Side-chain changes in a minibinder for an SRPBCC domain protein

The starting design is a 64-residue helical minibinder that rests its second and third helices against an SRPBCC domain-containing protein from a Bacteroidota bacterium.

Target: MASNFTYKRSIAINAPLIKVWRILTDPASIKKIYFDMDWKTDWKKGSPIIFSGDYDHQYFEDKGNILDIEKEKFILFNYYNPDSGKKDIPENYTVMRFELEANKNETIFTVFQYGFANEQAFETVTTKWNFVLLTAKEMAEKLI

Starting binder: MKEKIEALLAKSDRYWKEGDKEKAESVYGQALLFYVQASGKYDSLSEKDKSVMGKAWYEMWSAN

In silico complex, binder last:
Amino acid sequence: MASNFTYKRSIAINAPLIKVWRILTDPASIKKIYFDMDWKTDWKKGSPIIFSGDYDHQYFEDKGNILDIEKEKFILFNYYNPDSGKKDIPENYTVMRFELEANKNETIFTVFQYGFANEQAFETVTTKWNFVLLTAKEMAEKLI
Amino acid sequence: MKEKIEALLAKSDRYWKEGDKEKAESVYGQALLFYVQASGKYDSLSEKDKSVMGKAWYEMWSAN
């Protein structure tokens, strides 16, 4: 019953669309953006994503799917933690969307996340995406 | 970014004084994430601070 909680945040990145897209999809860049997490996927509609890493000596493998994707425009994907105690059914997946739009000499990067249970989860998600957005912006603006 | 770090540190201190040491440590780890993002000084952190930061990151990533 958390359908009314939707995270949405846009930032302007002083970099071309193609560079921002590369930063968001390149494995080395992903590790920097997501604090040393690996994403394994072929970036095709319908394909799985495996999210893996090791934090404080605790290895994890979480999963998701590329629900829809259009190069240099958007990525719609979902996320499920197998260790959450929830069934592996679509209703227990968190859905995220990245959007890119060229605006003059900048790229507008917008993040959506849907399906929060409560206000506590929303605050945590806000902090997470603030970190992600700022890191991606810094990388895109510093590198060629 | 400095303002975000300071707000998180104040929140962590409040939890600590209230006796919720687990939440205090989690929020402190969040502050460390932004500190490292702003400063680039990951390697200078203690191993305990690195552990706290990593736990905080995964807690945020996996929250629904």

The binder's second helix lays L33, F34 and Q37 against target F131. Its third helix sets W57, Y58 and W61 among aromatic target residues, including Y34, F35, W39, Y55 and F60. Every structure and binding outcome described here is computed, not measured. Each design is made from, and compared with, the best one so far, called the reference. Mutations always refer to the binder.

Problem: I need a binder at least as good as the reference. Does S51H clear that bar?

Solution: No, it is predicted to fall short. Histidine keeps serine's hydrogen bond and packing with target D56, so the local contacts do not explain the drop. Nearby, binder W57 loses hold of target Y55 while binder K55 gains contact with it.

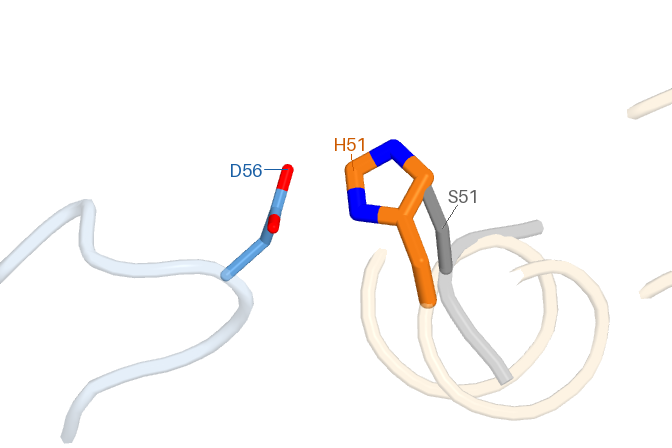
S51H beside target D56, with the old side chain in gray, the new one in orange and target residues in blue. These views use one predicted model apiece and draw its polar contacts as dashes; the discussion ignores those that don't recur across predictions.

Problem: Explain briefly how Y35F+S51N changes binding.

Solution: It is predicted to boost binding, and this design becomes the reference. Binder position 35 makes no steady target contact with either ring, and N51 gives up the hydrogen bond to target D56, only grazing that region. Elsewhere, binder V36, Q37 and W57 gain contacts with target F35, T135 and V132 respectively, while a few others lapse. Neither mutation can be credited alone.

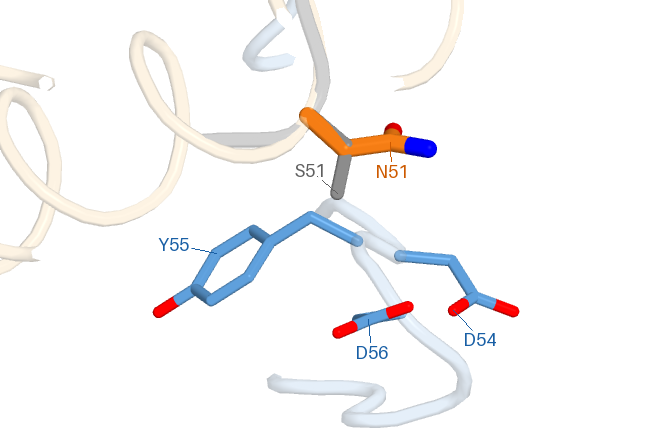
S51N near target D54, Y55 and D56, with the old binder laid onto the new pose.

Problem: True or false: compared with the reference, W57F changes binding very little.

Solution: True, as modelled, and the reference keeps W57. Phenylalanine in this third-helix position loses the hydrogen bond to the backbone of target Y34 and the contact with F131, but still packs against Y34, F35, K128 and V132. Aromatic packing seems to matter more here than the hydrogen bond.

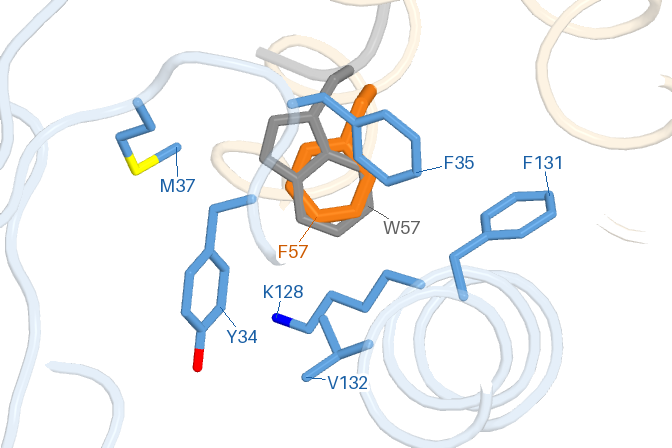
W57F among target Y34, F35, M37, K128, F131 and V132.

Problem: Evaluate the effect of Y42D on affinity.

Solution: Predicted affinity decreases sharply. Binder Y42, in the loop between the second and third helices, only brushes target D36. With aspartate, the complex cannot be placed reliably, so there are no new contacts to read. Repulsion between two acids is a plausible but unconfirmed cause.

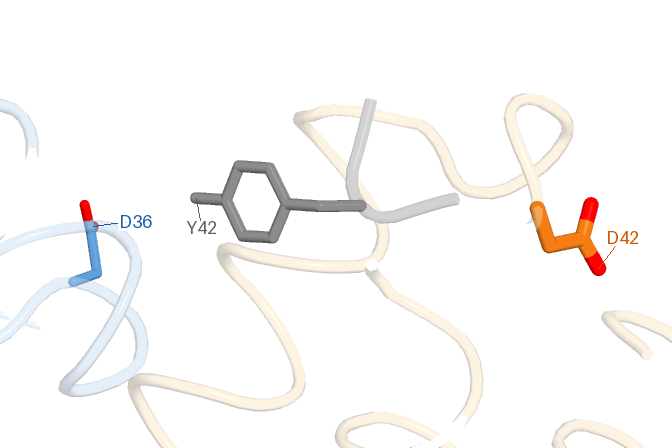
Y42D near target D36, with the variant laid onto the earlier design's pose.

Problem: Would K55W make the binder better?

Solution: Probably, yes; predicted binding improves, and K55W joins the reference. In the third helix, lysine packs only against target Y55, whereas tryptophan also reaches Q58. Its broad ring likely covers this patch better than a flexible chain does.

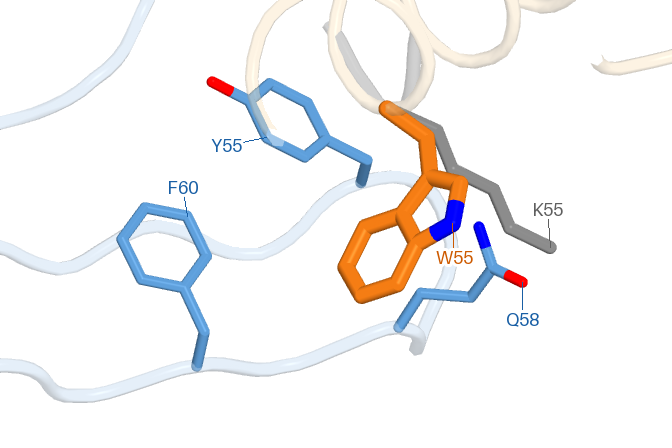
K55W beside target Y55, Q58 and F60.

Problem: Is Y58F+N64D at least as good as the reference?

Solution: No, it is predicted to fall far short. Binder F58 still packs against target F60 and D62, but lacks the hydroxyl that hydrogen-bonds to D62. At the binder's C-terminus, D64 trades a backbone hydrogen bond to target Q113 for a salt bridge with K86. Either change could be responsible.

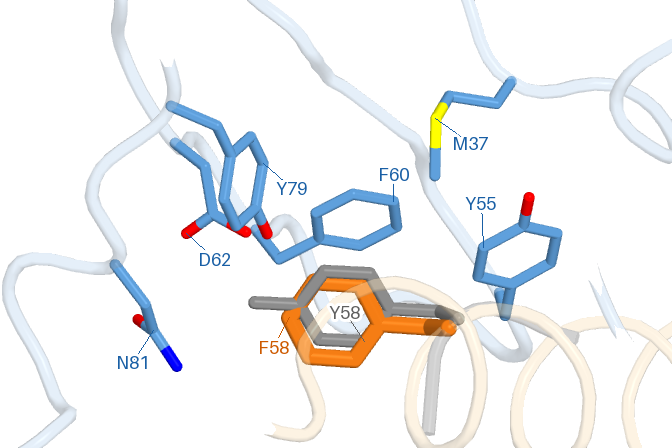
Y58F with target Y55, F60, D62 and Y79.

Problem: What does L33V do to binding?

Solution: It severely erodes predicted binding. From the second helix, leucine touches both target F35 and F131, while the shorter valine holds neither. Binder M60 also loses target K128 and F131. Leucine's reach appears to tie this hydrophobic patch together.

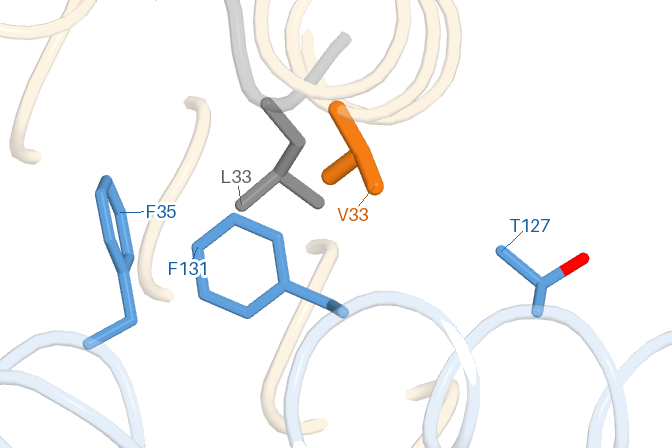
L33V near target F35, T127 and F131.

Problem: True or false: G29A makes little difference to binding.

Solution: True, according to the prediction, so the reference stays. Neither glycine nor alanine at this second-helix position touches the target steadily. Alanine generally favors helices, but no benefit shows here.

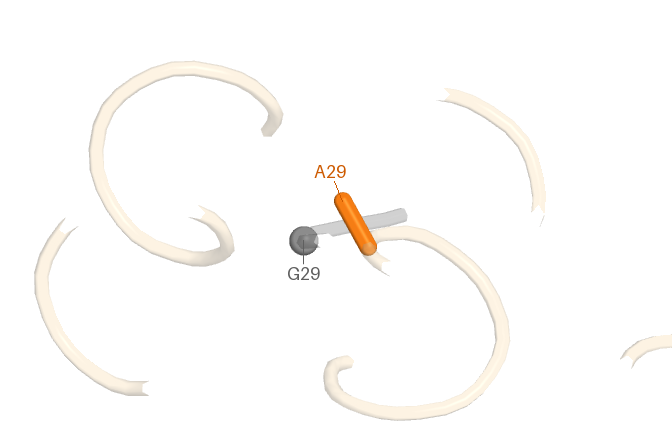
G29A, with no target residue close enough to be drawn.

Problem: How does Y58I+M60L affect affinity?

Solution: Computed affinity decreases greatly. Binder I58 loses all of tyrosine's steady contacts with target F60 and D62. Further along the third helix, L60 keeps target T127 but misses K128 and F131, both of which methionine reaches. Two sites weaken together, so the blame cannot be divided.

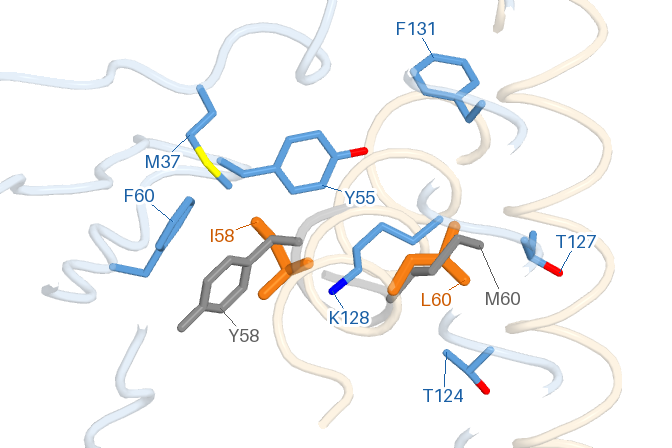
Y58I+M60L with target F60, T127, K128 and F131.

Problem: Would G54F+W55Y improve the binder?

Solution: Probably not; it looks much worse in the model. Where glycine hardly touches the target, binder F54 packs against target F35, D36 and Y55. Binder Y55 keeps target Y55 but loses Q58. A greasy ring beside an acid may be unwelcome, or the smaller ring next door may cover too little; the pair does not tell us which.

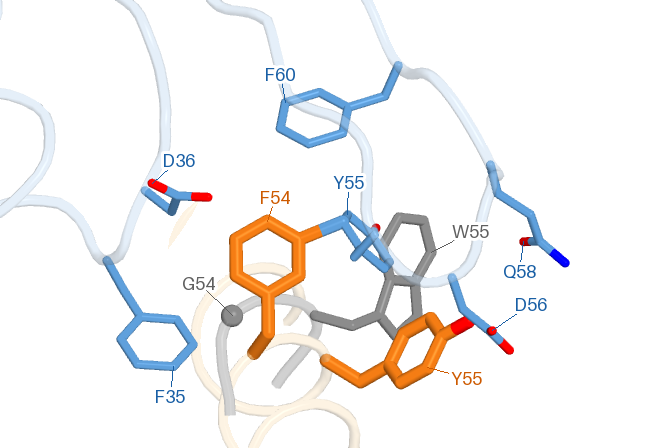
G54F+W55Y beside target F35, D36, Y55 and Q58.

Problem: I need to match or beat the reference. Does G54R manage it?

Solution: Yes, it is predicted to surpass it, and becomes the new reference. Arginine extends from the third helix to pack against target D36 and Y55 and form a salt bridge with D36, contacts that glycine cannot supply. Binder Y42 also gains a hydrogen bond to D36, and W55 reaches target F60. Pairing a positive charge with this acid probably drives the gain.

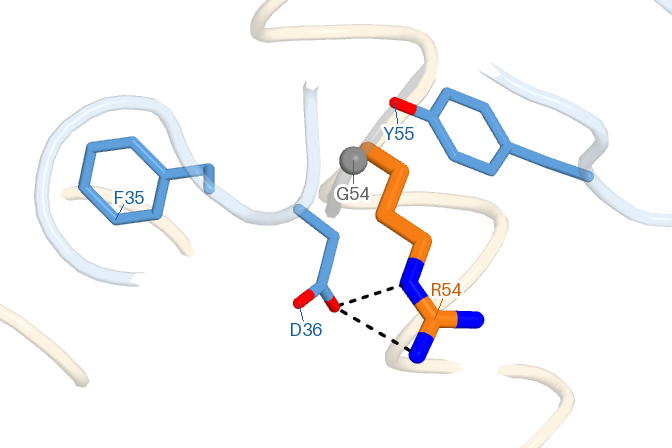
G54R with target F35, D36 and Y55.

Problem: Explain briefly how Y58M changes binding.

Solution: It erodes modelled binding heavily. Methionine packs against target Y55 and F60, but loses both the packing and the hydrogen bond with D62. Hydrophobic contact alone seems a poor substitute for a ring with a polar tip.

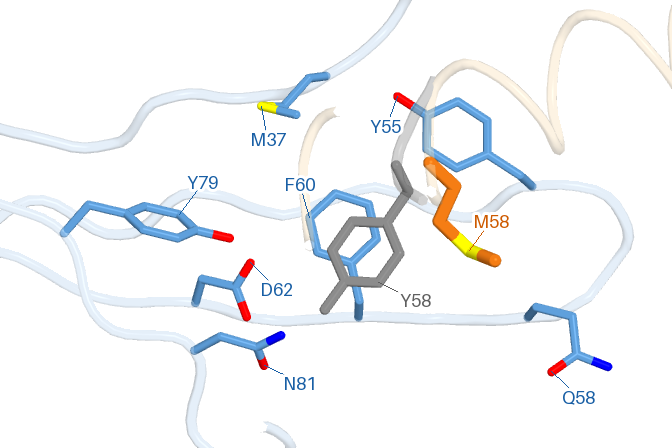
Y58M among target Y55, Q58, F60 and D62.

Problem: True or false: W55L leaves binding nearly unchanged.

Solution: False; predicted binding deteriorates. In the reference, tryptophan packs against target Y55, Q58 and F60 and hydrogen-bonds to the backbone of Y55. Leucine merely skims that tyrosine, suggesting that the site wants the indole's breadth and perhaps its hydrogen-bond donor.

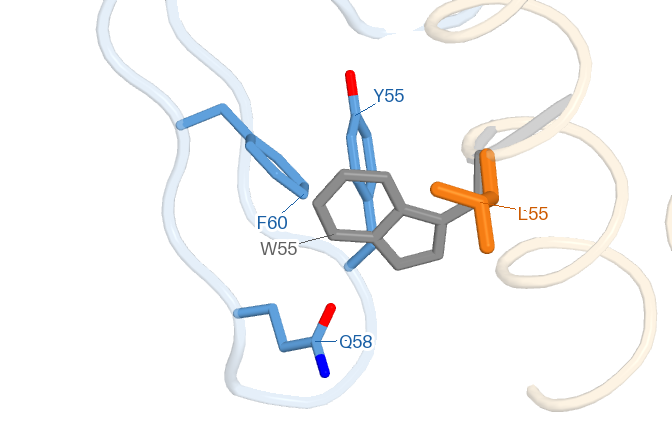
W55L beside target Y55, Q58 and F60.

Problem: Evaluate the effect of M53G on affinity.

Solution: Affinity is expected to decrease. Methionine packs against target F35, which glycine scarcely touches. Binder Y42 and R54 gain contact with that ring, but F34 and M60 lose target F131. Glycine may also loosen the third helix.

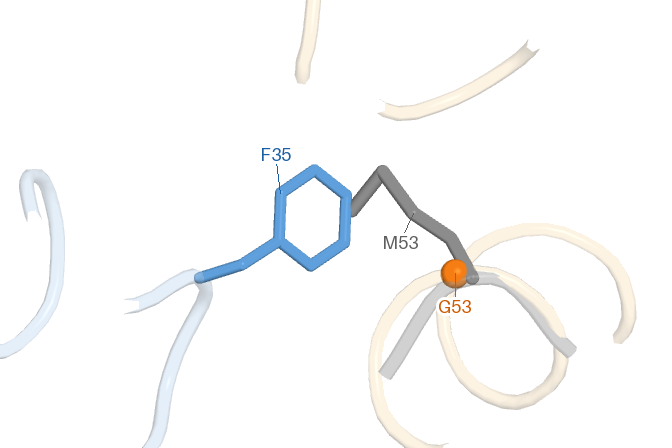
M53G next to target F35.

Problem: Would Y58V make the binder better?

Solution: Probably not; its predicted binding is far worse. Valine retains target F60 but loses D62 entirely. Every replacement tried for binder Y58 lacks the hydrogen bond to that acid and comes in a much poorer design, which suggests that the bond matters.

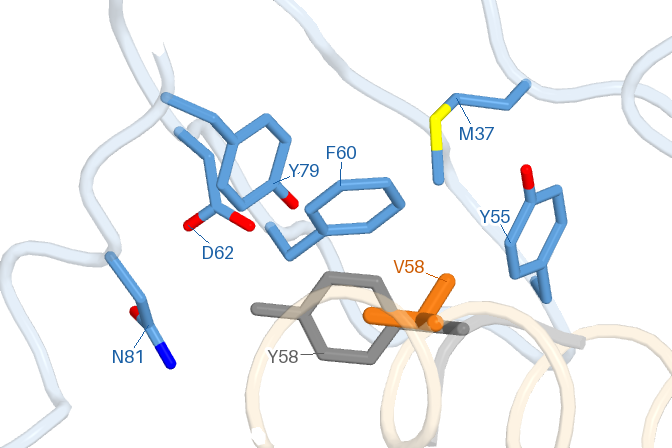
Y58V with target Y55, F60, D62 and Y79.

Problem: Does L33I+Q37K at least equal the reference?

Solution: No, the prediction puts it far behind. Binder I33 still touches target F35 and F131. One helical turn away, K37 keeps F131 and swaps a hydrogen bond to target T135 for packing on L134 and a salt bridge with E138. Binder M60 loses F131, but the contacts do not readily explain so large a drop, and neither mutation is tested alone.

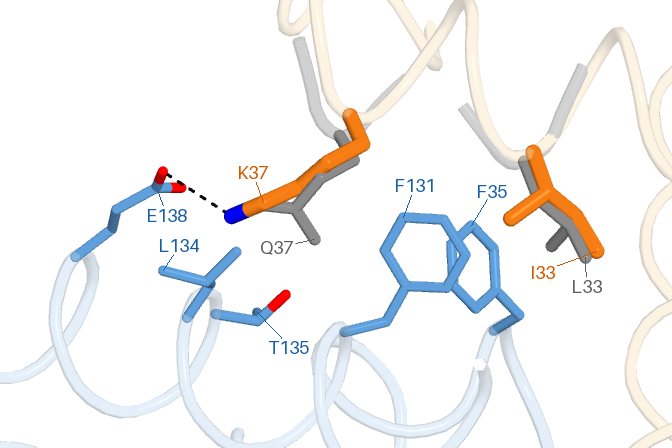
L33I+Q37K with target F35, F131, L134, T135 and E138.

Problem: How does L33A+V36I change binding?

Solution: It strongly erodes predicted binding. Binder A33 holds neither target F35 nor F131, and I36 moves from F35 to F131 as the whole pose shifts. Binder F34 and Q37 lose F131 too. This fits a need for leucine at position 33, though V36I may contribute.

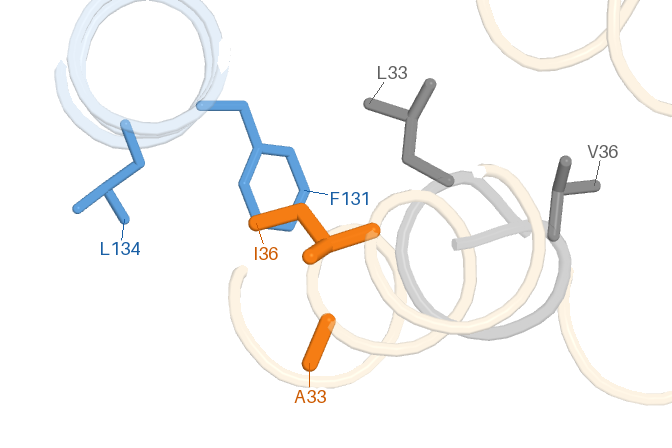
L33A+V36I near target F131 and L134, with the old binder laid onto the new pose.

The best design overall carries Y35F+S51N+G54R+K55W. It is predicted to bind far better than the starting design, and its interface is modelled with confidence.

Final binder: MKEKIEALLAKSDRYWKEGDKEKAESVYGQALLFFVQASGKYDSLSEKDKNVMRWAWYEMWSAN

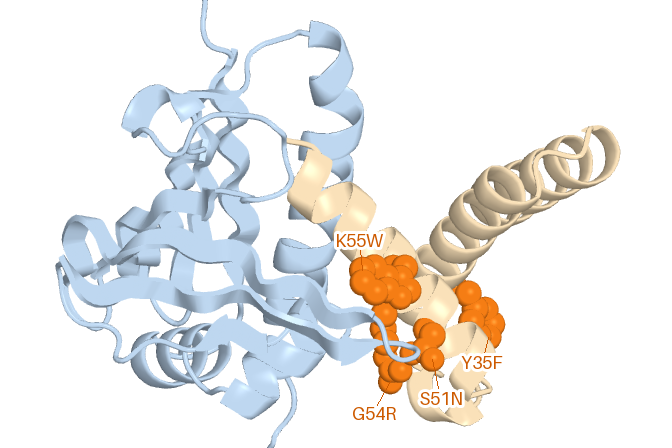
The whole final complex, with the target in pale blue, the binder in pale orange and side chains that differ from the start as orange spheres.

The predictions favor a binder that covers the target's aromatic patches and supplies polar partners for the acids beside them. Around target F35 and F131, they favor leucine at binder position 33, methionine at 53 and an aromatic ring at 57, where tryptophan and phenylalanine do about equally well. Binder F34, V36, Q37 and M60 add to that patch, while W61 nestles among target Y34, M37, W39, F51 and Y79; none of these five is tested by a single mutation.

Along the third helix, the predictions favor arginine at binder position 54 to pair with target D36, tryptophan at 55 to span target Y55, Q58 and F60, and tyrosine at 58 to pack against F60 while hydrogen-bonding to D62. They argue against aspartate at binder position 42, histidine at 51, smaller side chains at 33, 53 and 55, and giving up tyrosine at 58. A new salt bridge is no guarantee of better predicted binding, since both D64 and K37 form one in designs that fare far worse.